# Mutating an antibody against ThiS

The target was the bacterial sulfur carrier protein ThiS.

Target sequence: MNATVNGESIELPEGLTVATLLRHLGVRAERVAVERNGQVVKKVRHAEEQVSAGDVLEIVTFVGGG

Starting Fv, with heavy chain (HC) and light chain (LC) each numbered sequentially: VH: QVQLVQSGAEVKKPGSSVKVSCKASGGIFKYYVISWVRQAPGQGLEWMGWILSTFGAINYAQKFQGRVIITADESSNTAYMELNSLKSEDTAVYYCAKGREGEVRRGYPTLGLDYDIWGQGTMVTVSS VL: DIVLTQTPLSLPVSLGDQASISCRSSQSLVDSDGDTYLHWYLQKPGQSPKLLIYKVSNRFSGVPDRFSGSGSGTDFTLKISRVEAEDLGVYFCSQVSGDLLVTFGAGTKLELK

Backbone model:
């Protein structure tokens, strides 16, 4: 399936959640902010929020402290 | 080049509220982490909280939890800090500051909380 | 809460002196990524603070090389090899915690004798 991540179209496996997407992309999950289709995905929801074809995702990471 | 321009000085009565604006120019506001830091006369710096506007991520200092509301409007490139139930102890200069965009890690934008750009400050005086 | 203790609170100097300012943290500031998020700012009279040093020892753009930062764990130092008039003001250390909470030291005022 195709989705847009940080403005770039990416072919992804089917059945990803936000948590498994972050792992697929090699992103450290502890210090990340994710927006799916203009809506913030809270960290407690990452394991449950499903990624669908045509989704627009924005991902940033934070540095600073522990 | 990035600039942060704040709204003008305010004089307020105890029990009222103040809302200070911080307009960003230059750069990509979507990725700015904007913090609010205040300084009472003759005192040090006190961090109040930060916002990452596009992602709705917000963090508040515990001291201000429940009294401060930090918001942002991406369409106007403006962050806001509203402080409620004002007391004379809230008399201070209120700064907005932008966290430095850090090194790219794993190909994604990395955002820091070391403040490379500061607004000019907004004096808020709370007196009866 | 992580507390940063700066010493001294006031540092009288003559121009040309070496100056040394200490910042001590109530707990280790080493992040799990191996970096230490301790920063230094200078606030000149009537101005907003300006970033000098980030992550212990990295000079921010445009900061003269007479400024240096060092330290690890809980103990950090800002040094000025030869104080100039433009260096006078209040120096603050700051830290960023694992929960992305920020605290500042109380400040060190660098002033003429």
């Amino acid at each position: 399936m195709n989705a847009t991540v940080n403005g770039e179209s990416i072919e992804l496996p089917e059945g990803l959640t936000v948590a498994t997407l972050l792992r697929h992309l090699g992103v450290r999950a502890e210090r990340v902010a994710v927006e799916r289709n203009g809506q913030v995905v809270k960290k407690v929801r990452h394991a449950e929020e499903q990624v669908s074809a045509g989704d627009v995702l924005e991902i940033v990471t934070f540095v600073g402290g522990g | 080049q990035v600039q942060l321009v704040q709204s003008g000085a305010e004089v307020k009565k105890p029990g009222s509220s103040v809302k200070v604006s911080c307009k960003a120019s230059g750069g990509i506001f979507k990725y700015y982490v904007i913090s609010w830091v205040r300084q009472a006369p003759g005192q040090g710096l006190e961090w109040m909280g930060w916002i990452l506007s596009t992602f709705g991520a917000i963090n508040y200092a515990q001291k201000f939890q429940g009294r401060v509301i930090i918001t942002a409007d991406e369409s106007s490139n403006t962050a806001y800090m509203e402080l409620n139930s004002l007391k004379s102890e809230d008399t201070a200069v209120y700064y907005c500051a932008k966290g430095r965009e850090g090194e790219v890690r794993r190909g994604y934008p990395t955002l820091g909380l070391d403040y490379d750009i500061w607004g000019q400050g907004t004096m808020v005086t709370v007196s009866s | 809460d992580i507390v940063l203790t700066q010493t001294p609170l006031s540092l009288p100097v003559s121009l040309g002196d070496q100056a040394s300012i200490s910042c001590r943290s109530s707990q280790s500031l080493v992040d799990s990524d191996g970096d230490t998020y301790l920063h230094w700012y200078l606030q000149k009279p009537g101005q907003s603070p300006k970033l000098l040093i980030y992550k212990v020892s990295n000079r921010f753009s445009g900061v003269p090389d007479r400024f240096s930062g060092s330290g690890s764990g809980t103990d950090f130092t800002l040094k000025i090899s030869r104080v100039e008039a433009e260096d006078l003001g209040v120096y603050f250390c700051s830290q960023v915690s694992g929960d992305l909470l920020v605290t500042f030291g109380a400040g060190t005022k660098l002033e003429l004798k």

Nothing was tested at the bench, so all structures and binding effects are computational predictions.

## Step 1

Phenylalanine in place of HC Tyr108 and LC Tyr37, isoleucine in place of LC Asp31 and lysine in place of LC Leu100 were together predicted to be neutral. Both rings kept their packing without hydroxyls, and LC Lys100 still lay against ThiS Phe62, adding a hydrogen bond to its backbone. Such gains may have offset the loss of LC Asp31's salt bridge to ThiS Arg31. The starting design remained the parent.

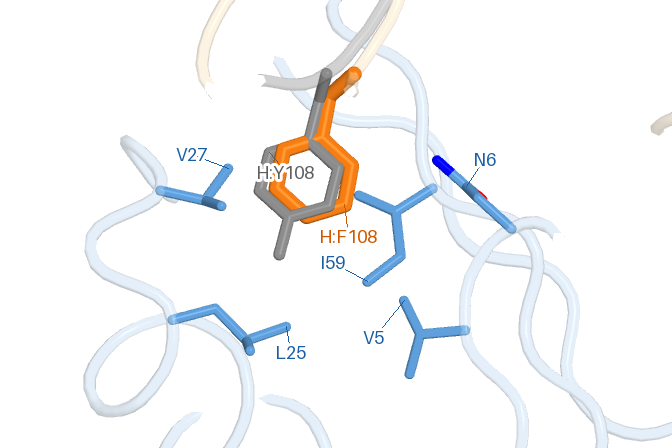
Phenylalanine in place of HC Tyr108 near ThiS Leu25, Val27 and Ile59, with the old side chain gray, the new orange and target residues blue. The close-ups each come from a single predicted structure, whose polar contacts are dashed; some don't hold up in repeat predictions, and the text doesn't count them.

## Step 2

With proline in place of HC Phe55, lysine in place of HC Arg106 and glutamate in place of HC Pro109, predicted affinity was essentially unchanged, and the parent stayed. In CDR-H2, proline covered the same ThiS strand residues as phenylalanine: Ala33, Val34, Glu35, Glu58 and Val60. HC Glu109 lost the packing on ThiS Val60 but paired its backbone with Ile59 and Thr61. HC 106 remained peripheral.

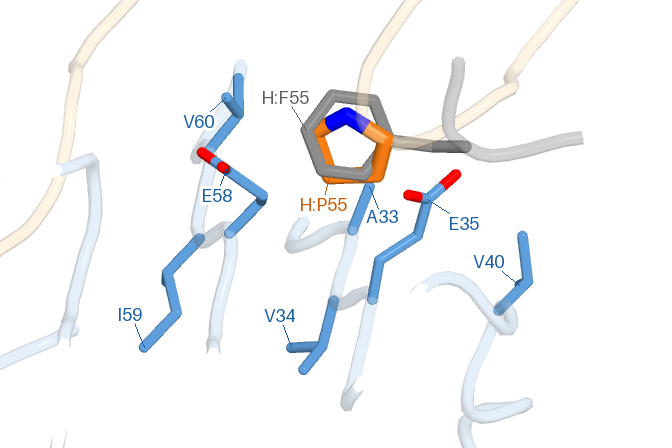
Proline in place of HC Phe55, beside ThiS Ala33, Glu35, Glu58 and Val60.

## Step 3

Valine in place of HC Pro109, phenylalanine in place of HC Leu111, glycine in place of LC Asp31 and aspartate in place of LC Tyr37 were predicted to be harmful as a set, and were dropped. No reliable complex emerged to explain why. The parent's HC Leu111 both hydrogen-bonded to the ThiS backbone and packed on Val60 and Phe62, so extra bulk there may have been awkward.

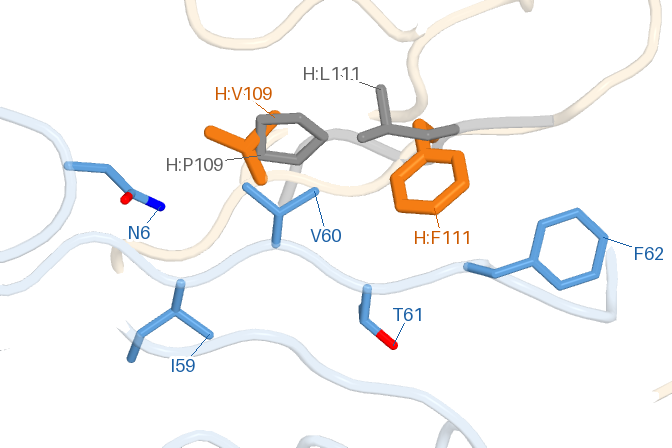
Phenylalanine in place of HC Leu111 and valine in place of HC Pro109, near ThiS Val60, Thr61 and Phe62.

## Step 4

Methionine in place of HC Arg100 was predicted to be beneficial, giving a new parent. The arginine in CDR-H3 had made no consistent contact, whereas methionine packed on the target's terminal Gly66. HC Asp114 and LC His39 also gained hydrogen bonds to the backbone of ThiS Gly66 and Gly64, respectively. An uncharged, flexible side chain probably let this glycine tail settle between the chains.

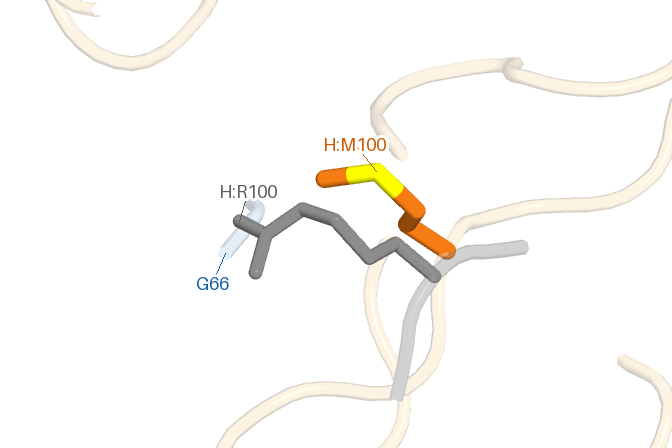
Methionine in place of HC Arg100, next to ThiS Gly66.

## Step 5

Predicted binding was much weaker with isoleucine in place of HC Met100, tyrosine in place of LC Ser32 and asparagine in place of LC His39, so none was kept. The pose was too uncertain to interpret. HC Met100 and LC His39 had both held the ThiS tail, which branched isoleucine and shorter asparagine might reach less well; LC Ser32 had hydrogen-bonded to ThiS Arg28.

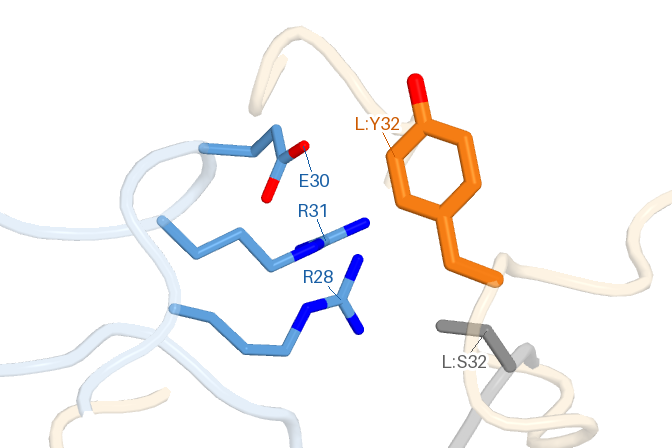
Tyrosine in place of LC Ser32, near ThiS Arg28, Glu30 and Arg31.

## Step 6

A variant with leucine in place of HC Asp114, tyrosine in place of LC Asp33 and glutamine in place of LC Tyr37 was predicted to bind far worse and was discarded. It had no dependable pose. Leucine's side chain could not reproduce the hydrogen bond from HC Asp114 to ThiS Gly66, and glutamine lacked the flat ring that had covered ThiS Val63 through Gly65; either could have contributed.

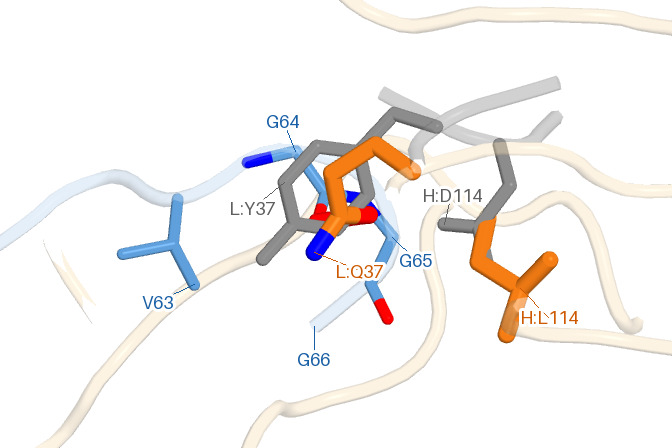
Glutamine in place of LC Tyr37 and leucine in place of HC Asp114, along ThiS Val63 to Gly66.

## Step 7

Phenylalanine in place of HC Leu52, histidine in place of HC Pro109, asparagine in place of LC Tyr37 and leucine in place of LC Tyr54 were jointly predicted to be deleterious, leaving the parent unchanged. The HC mutations added contacts with ThiS Val60 and Ile59. However, LC Asn37 lost ThiS Val63 and traded packing on Gly65 for a hydrogen bond, while framework LC Leu54 only grazed Gly66. Losing aromatic cover over the tail was a plausible cost.

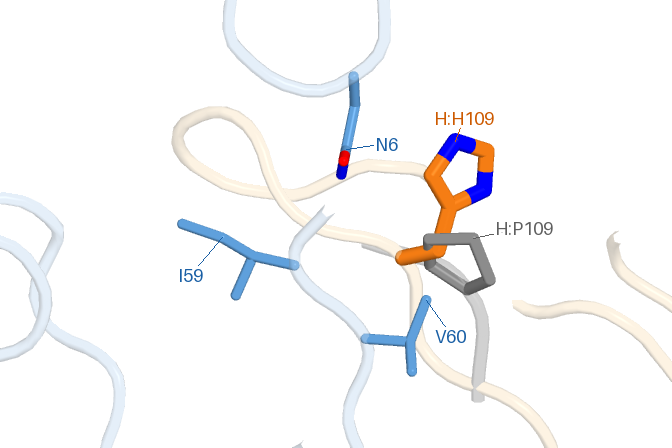
Histidine in place of HC Pro109, near ThiS Asn6, Ile59 and Val60.

## Step 8

Alanine in place of HC Tyr31, arginine in place of HC Phe55, histidine in place of HC Gly107 and isoleucine in place of HC Thr110 gave much lower predicted affinity and were rejected. Without a trustworthy pose, the cause stayed unclear. The mutations removed side chains that had hydrogen-bonded to ThiS Glu58 and Thr61, and put a charge where HC Phe55 had packed across the strands.

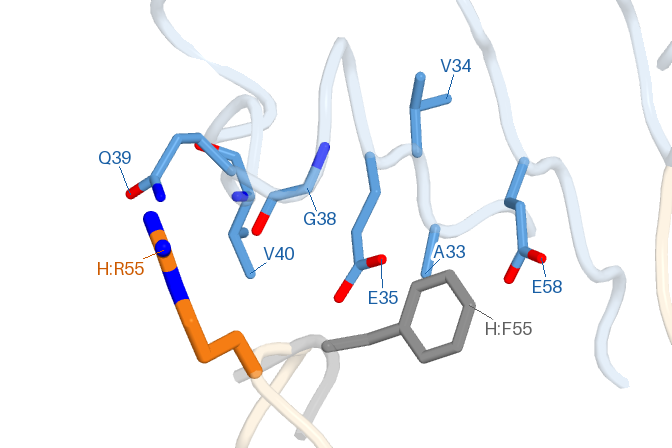
Arginine in place of HC Phe55, overlaid on the parent's pose near ThiS Ala33, Glu35, Val40 and Glu58.

## Step 9

On its own, phenylalanine in place of HC Tyr108 was predicted to be harmless but no improvement, and was not adopted. The ring left ThiS Asn6 but still packed on Leu25, Val27 and Ile59, suggesting that the hydroxyl mattered little. HC Thr110 lost its hydrogen bond to ThiS Thr61 at no evident cost.

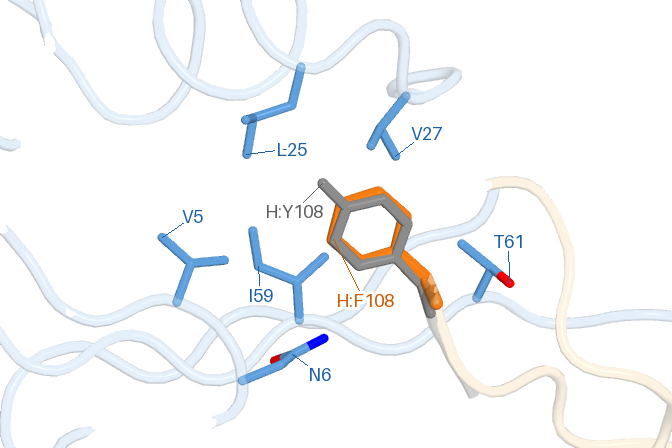
Phenylalanine in place of HC Tyr108, against ThiS Leu25, Val27 and Ile59.

## Step 10

Predicted binding was stronger with glutamine in place of HC Leu52, glutamate in place of HC Gly56 and arginine in place of HC Pro109, and this became the parent. HC Gln52 still packed on ThiS Phe62, and HC Glu56 reached Val40, which glycine had scarcely touched. HC Arg109 kept the backbone pairing with ThiS Thr61 and extended it to Ile59, as proline, lacking an amide hydrogen, had not. Glutamate and histidine had done likewise without an overall gain, so that bond alone was an insufficient explanation.

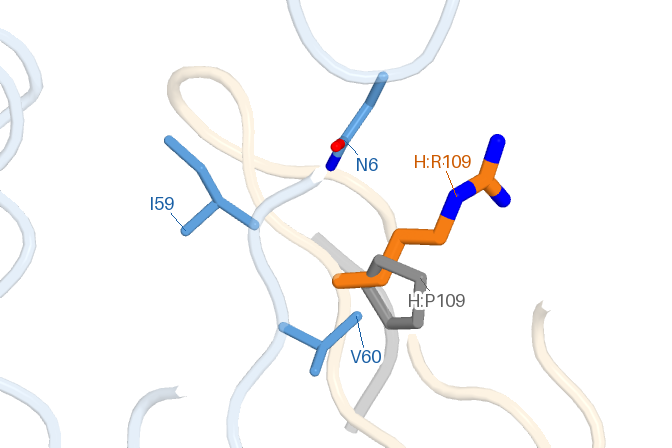
Arginine in place of HC Pro109, near ThiS Asn6, Ile59 and Val60.

## Step 11

Lysine in place of HC Glu103, proline in place of HC Arg106, glutamine in place of HC Tyr108 and alanine in place of LC Ser32 were together predicted to be helpful, and all entered the parent. The charge reversal gave the previously unengaged HC 103 a salt bridge to ThiS Glu8. HC Gln108 gave up packing on ThiS Ile59 and Thr61, kept Val27 and hydrogen-bonded to the Gly26 backbone. HC Pro106 and LC Ala32 made little or no contact, so the new polar interactions were the likelier contributors.

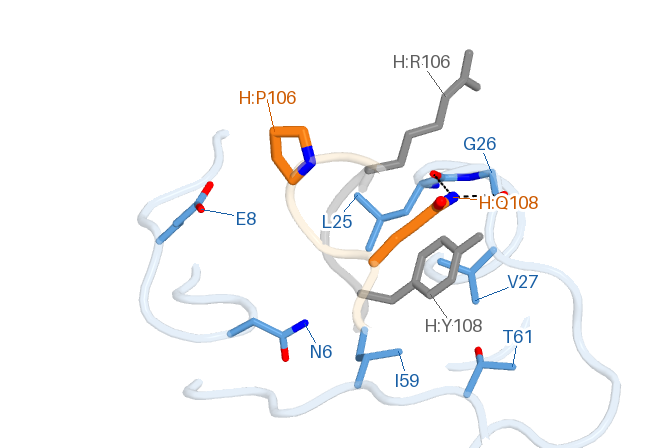
Glutamine in place of HC Tyr108 and proline in place of HC Arg106, near ThiS Glu8, Gly26 and Val27.

## Step 12

Tyrosine in place of HC Phe55, glycine in place of HC Arg109 and arginine in place of LC Tyr54 were predicted to be strongly deleterious and went no further. HC Tyr55 lost ThiS Val34 and Glu58 while gaining Phe62. HC Gly109 still bonded to the ThiS Thr61 backbone but no longer packed on Val60, and may have loosened CDR-H3. LC Arg54 exchanged ring packing on ThiS Gly66 for a hydrogen bond.

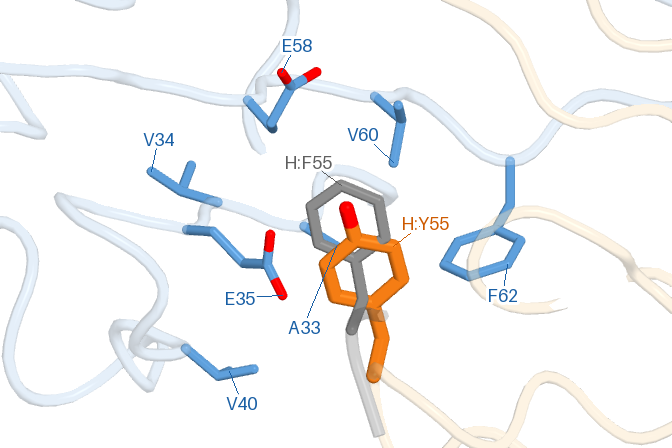
Tyrosine in place of HC Phe55, near ThiS Ala33, Glu35, Val60 and Phe62.

## Step 13

Predicted affinity was far lower with asparagine in place of HC Gln108, phenylalanine in place of HC Leu111, tryptophan in place of LC Asp33 and glutamine in place of LC Tyr37, so the parent stood. The shorter HC Asn108 bonded to ThiS Thr61 instead of Gly26. HC Phe111 kept its backbone bonds, but both it and HC Trp50 lost ThiS Phe62, suggesting a disturbed hydrophobic core. LC Trp33 replaced a salt bridge to ThiS Arg31 with packing, and LC Gln37 swapped packing on Gly65 for a hydrogen bond.

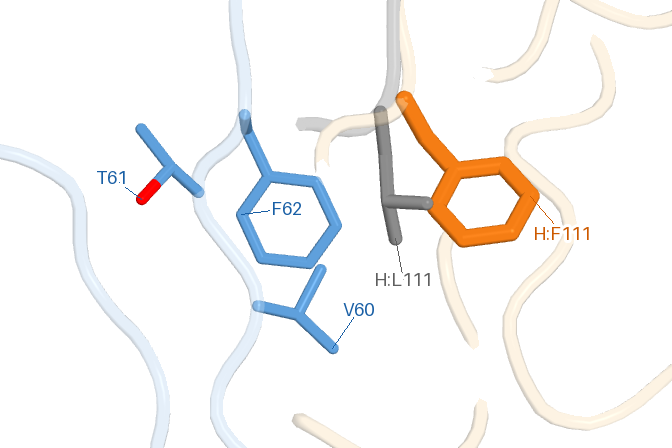
Phenylalanine in place of HC Leu111, beside ThiS Val60, Thr61 and Phe62.

## Step 14

Glutamate in place of HC Thr110 was predicted to be neutral and was not retained. Both residues packed on ThiS Val63, so this position apparently tolerated a longer, charged side chain.

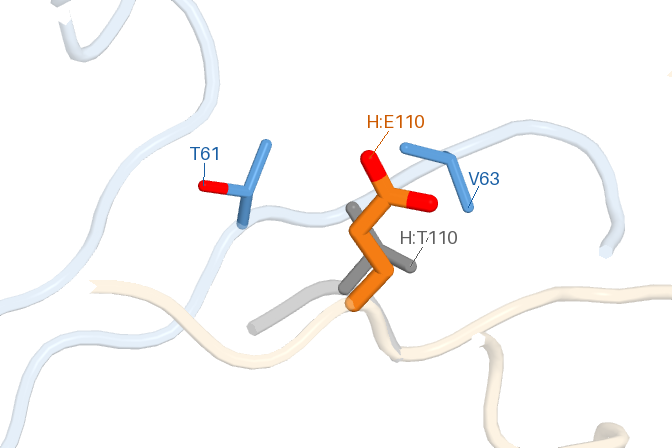
Glutamate in place of HC Thr110, near ThiS Thr61 and Val63.

## Step 15

Alanine in place of LC Phe60 left predicted binding about the same, and the parent was kept. Neither side chain at this CDR-L2 position engaged the target.

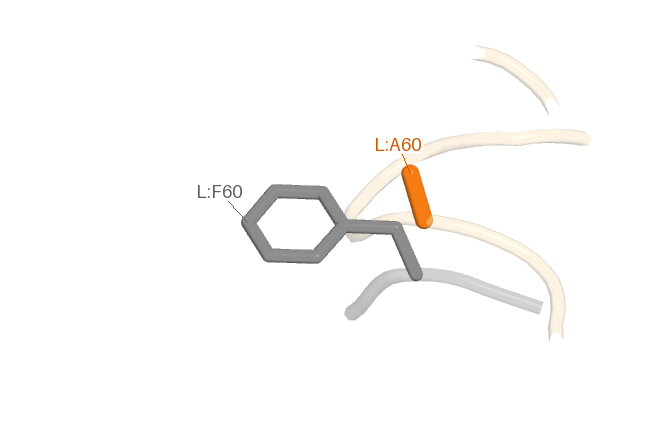
Alanine in place of LC Phe60, with no target residue close enough to show.

## Step 16

Glycine in place of LC Leu100 was predicted to be very harmful and was set aside. The leucine in CDR-L3 had packed on ThiS Arg31, Phe62 and Val63; glycine held none of them. Since lysine had been tolerated in step 1, the need was probably for enough side chain to fill this space.

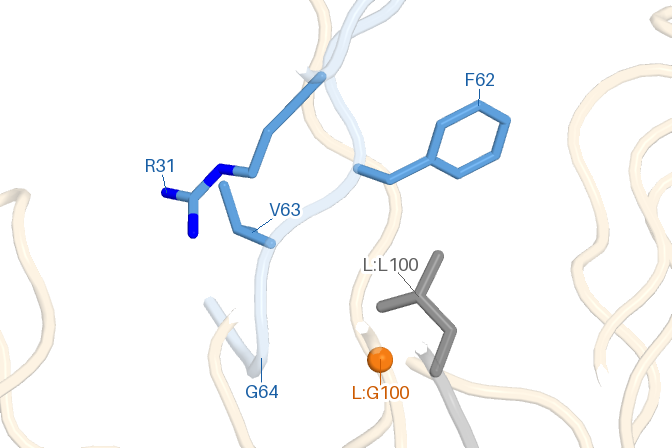
Glycine in place of LC Leu100, facing ThiS Arg31, Phe62 and Val63.

## Step 17

With alanine in place of HC Gly107, glycine in place of HC Leu111 and tyrosine in place of LC Leu100, the antibody was predicted to bind much worse, and the parent stayed. No credible pose was found. Both leucines had packed on ThiS Phe62, so removing one and enlarging the other may have spoiled that fit.

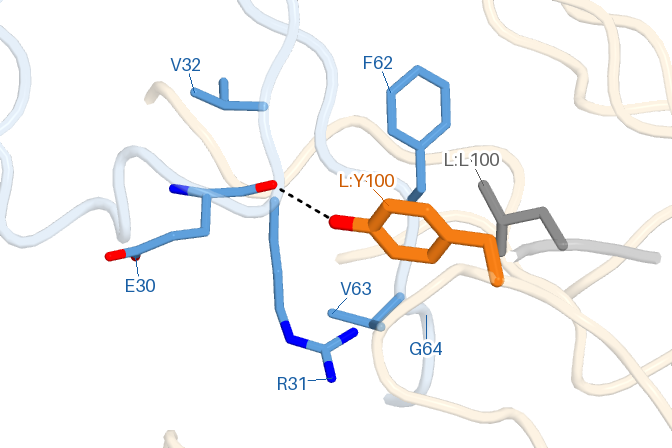
Tyrosine in place of LC Leu100, near ThiS Arg31, Phe62 and Val63.

## What the predictions favored

The best design combined the mutations of steps 4, 10 and 11. It was predicted to bind far better than the start, with moderate confidence in its interface.

Final sequence: VH: QVQLVQSGAEVKKPGSSVKVSCKASGGIFKYYVISWVRQAPGQGLEWMGWIQSTFEAINYAQKFQGRVIITADESSNTAYMELNSLKSEDTAVYYCAKGMEGKVRPGQRTLGLDYDIWGQGTMVTVSS VL: DIVLTQTPLSLPVSLGDQASISCRSSQSLVDADGDTYLHWYLQKPGQSPKLLIYKVSNRFSGVPDRFSGSGSGTDFTLKISRVEAEDLGVYFCSQVSGDLLVTFGAGTKLELK

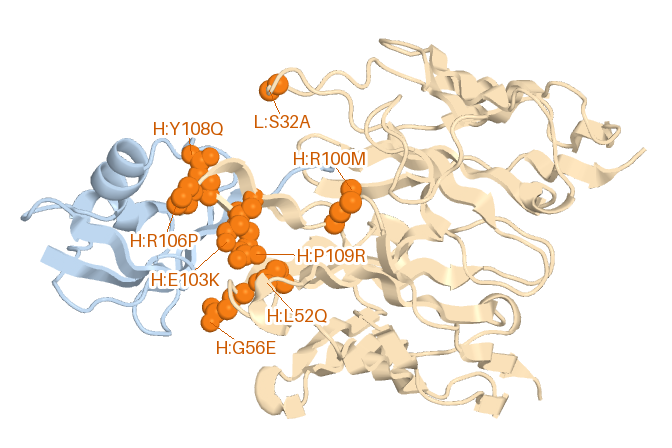
The final complex, with ThiS pale blue, the antibody pale orange and mutated side chains as orange spheres.

The predictions favored backbone pairing from HC 109 and 111 to ThiS Thr61 and Val63, with Phe62 enclosed by HC Trp50 and the leucines at HC 111 and LC 100. Glycine or an aromatic ring at either leucine appeared only in poorer designs, though only glycine at LC 100 was tried alone. On the neighboring strand surface, HC 55 suited nonpolar phenylalanine or proline.

The target's glycine tail favored rings at LC 37 and 54, hydrogen bonds from HC Asp114 and LC His39, and methionine over arginine at HC 100, although methionine's direct contact did not persist in the final model. Every variant that gave up either ring had weaker predicted binding, always alongside other mutations.

At the rim, the favored design set HC Lys103 against ThiS Glu8, HC Gln108 against Gly26, and LC Asp31 and Asp33 against Arg31. The models thus favored complementary polar groups at the edges, and disfavored hollowing out the core or stripping aromatic cover from the tail.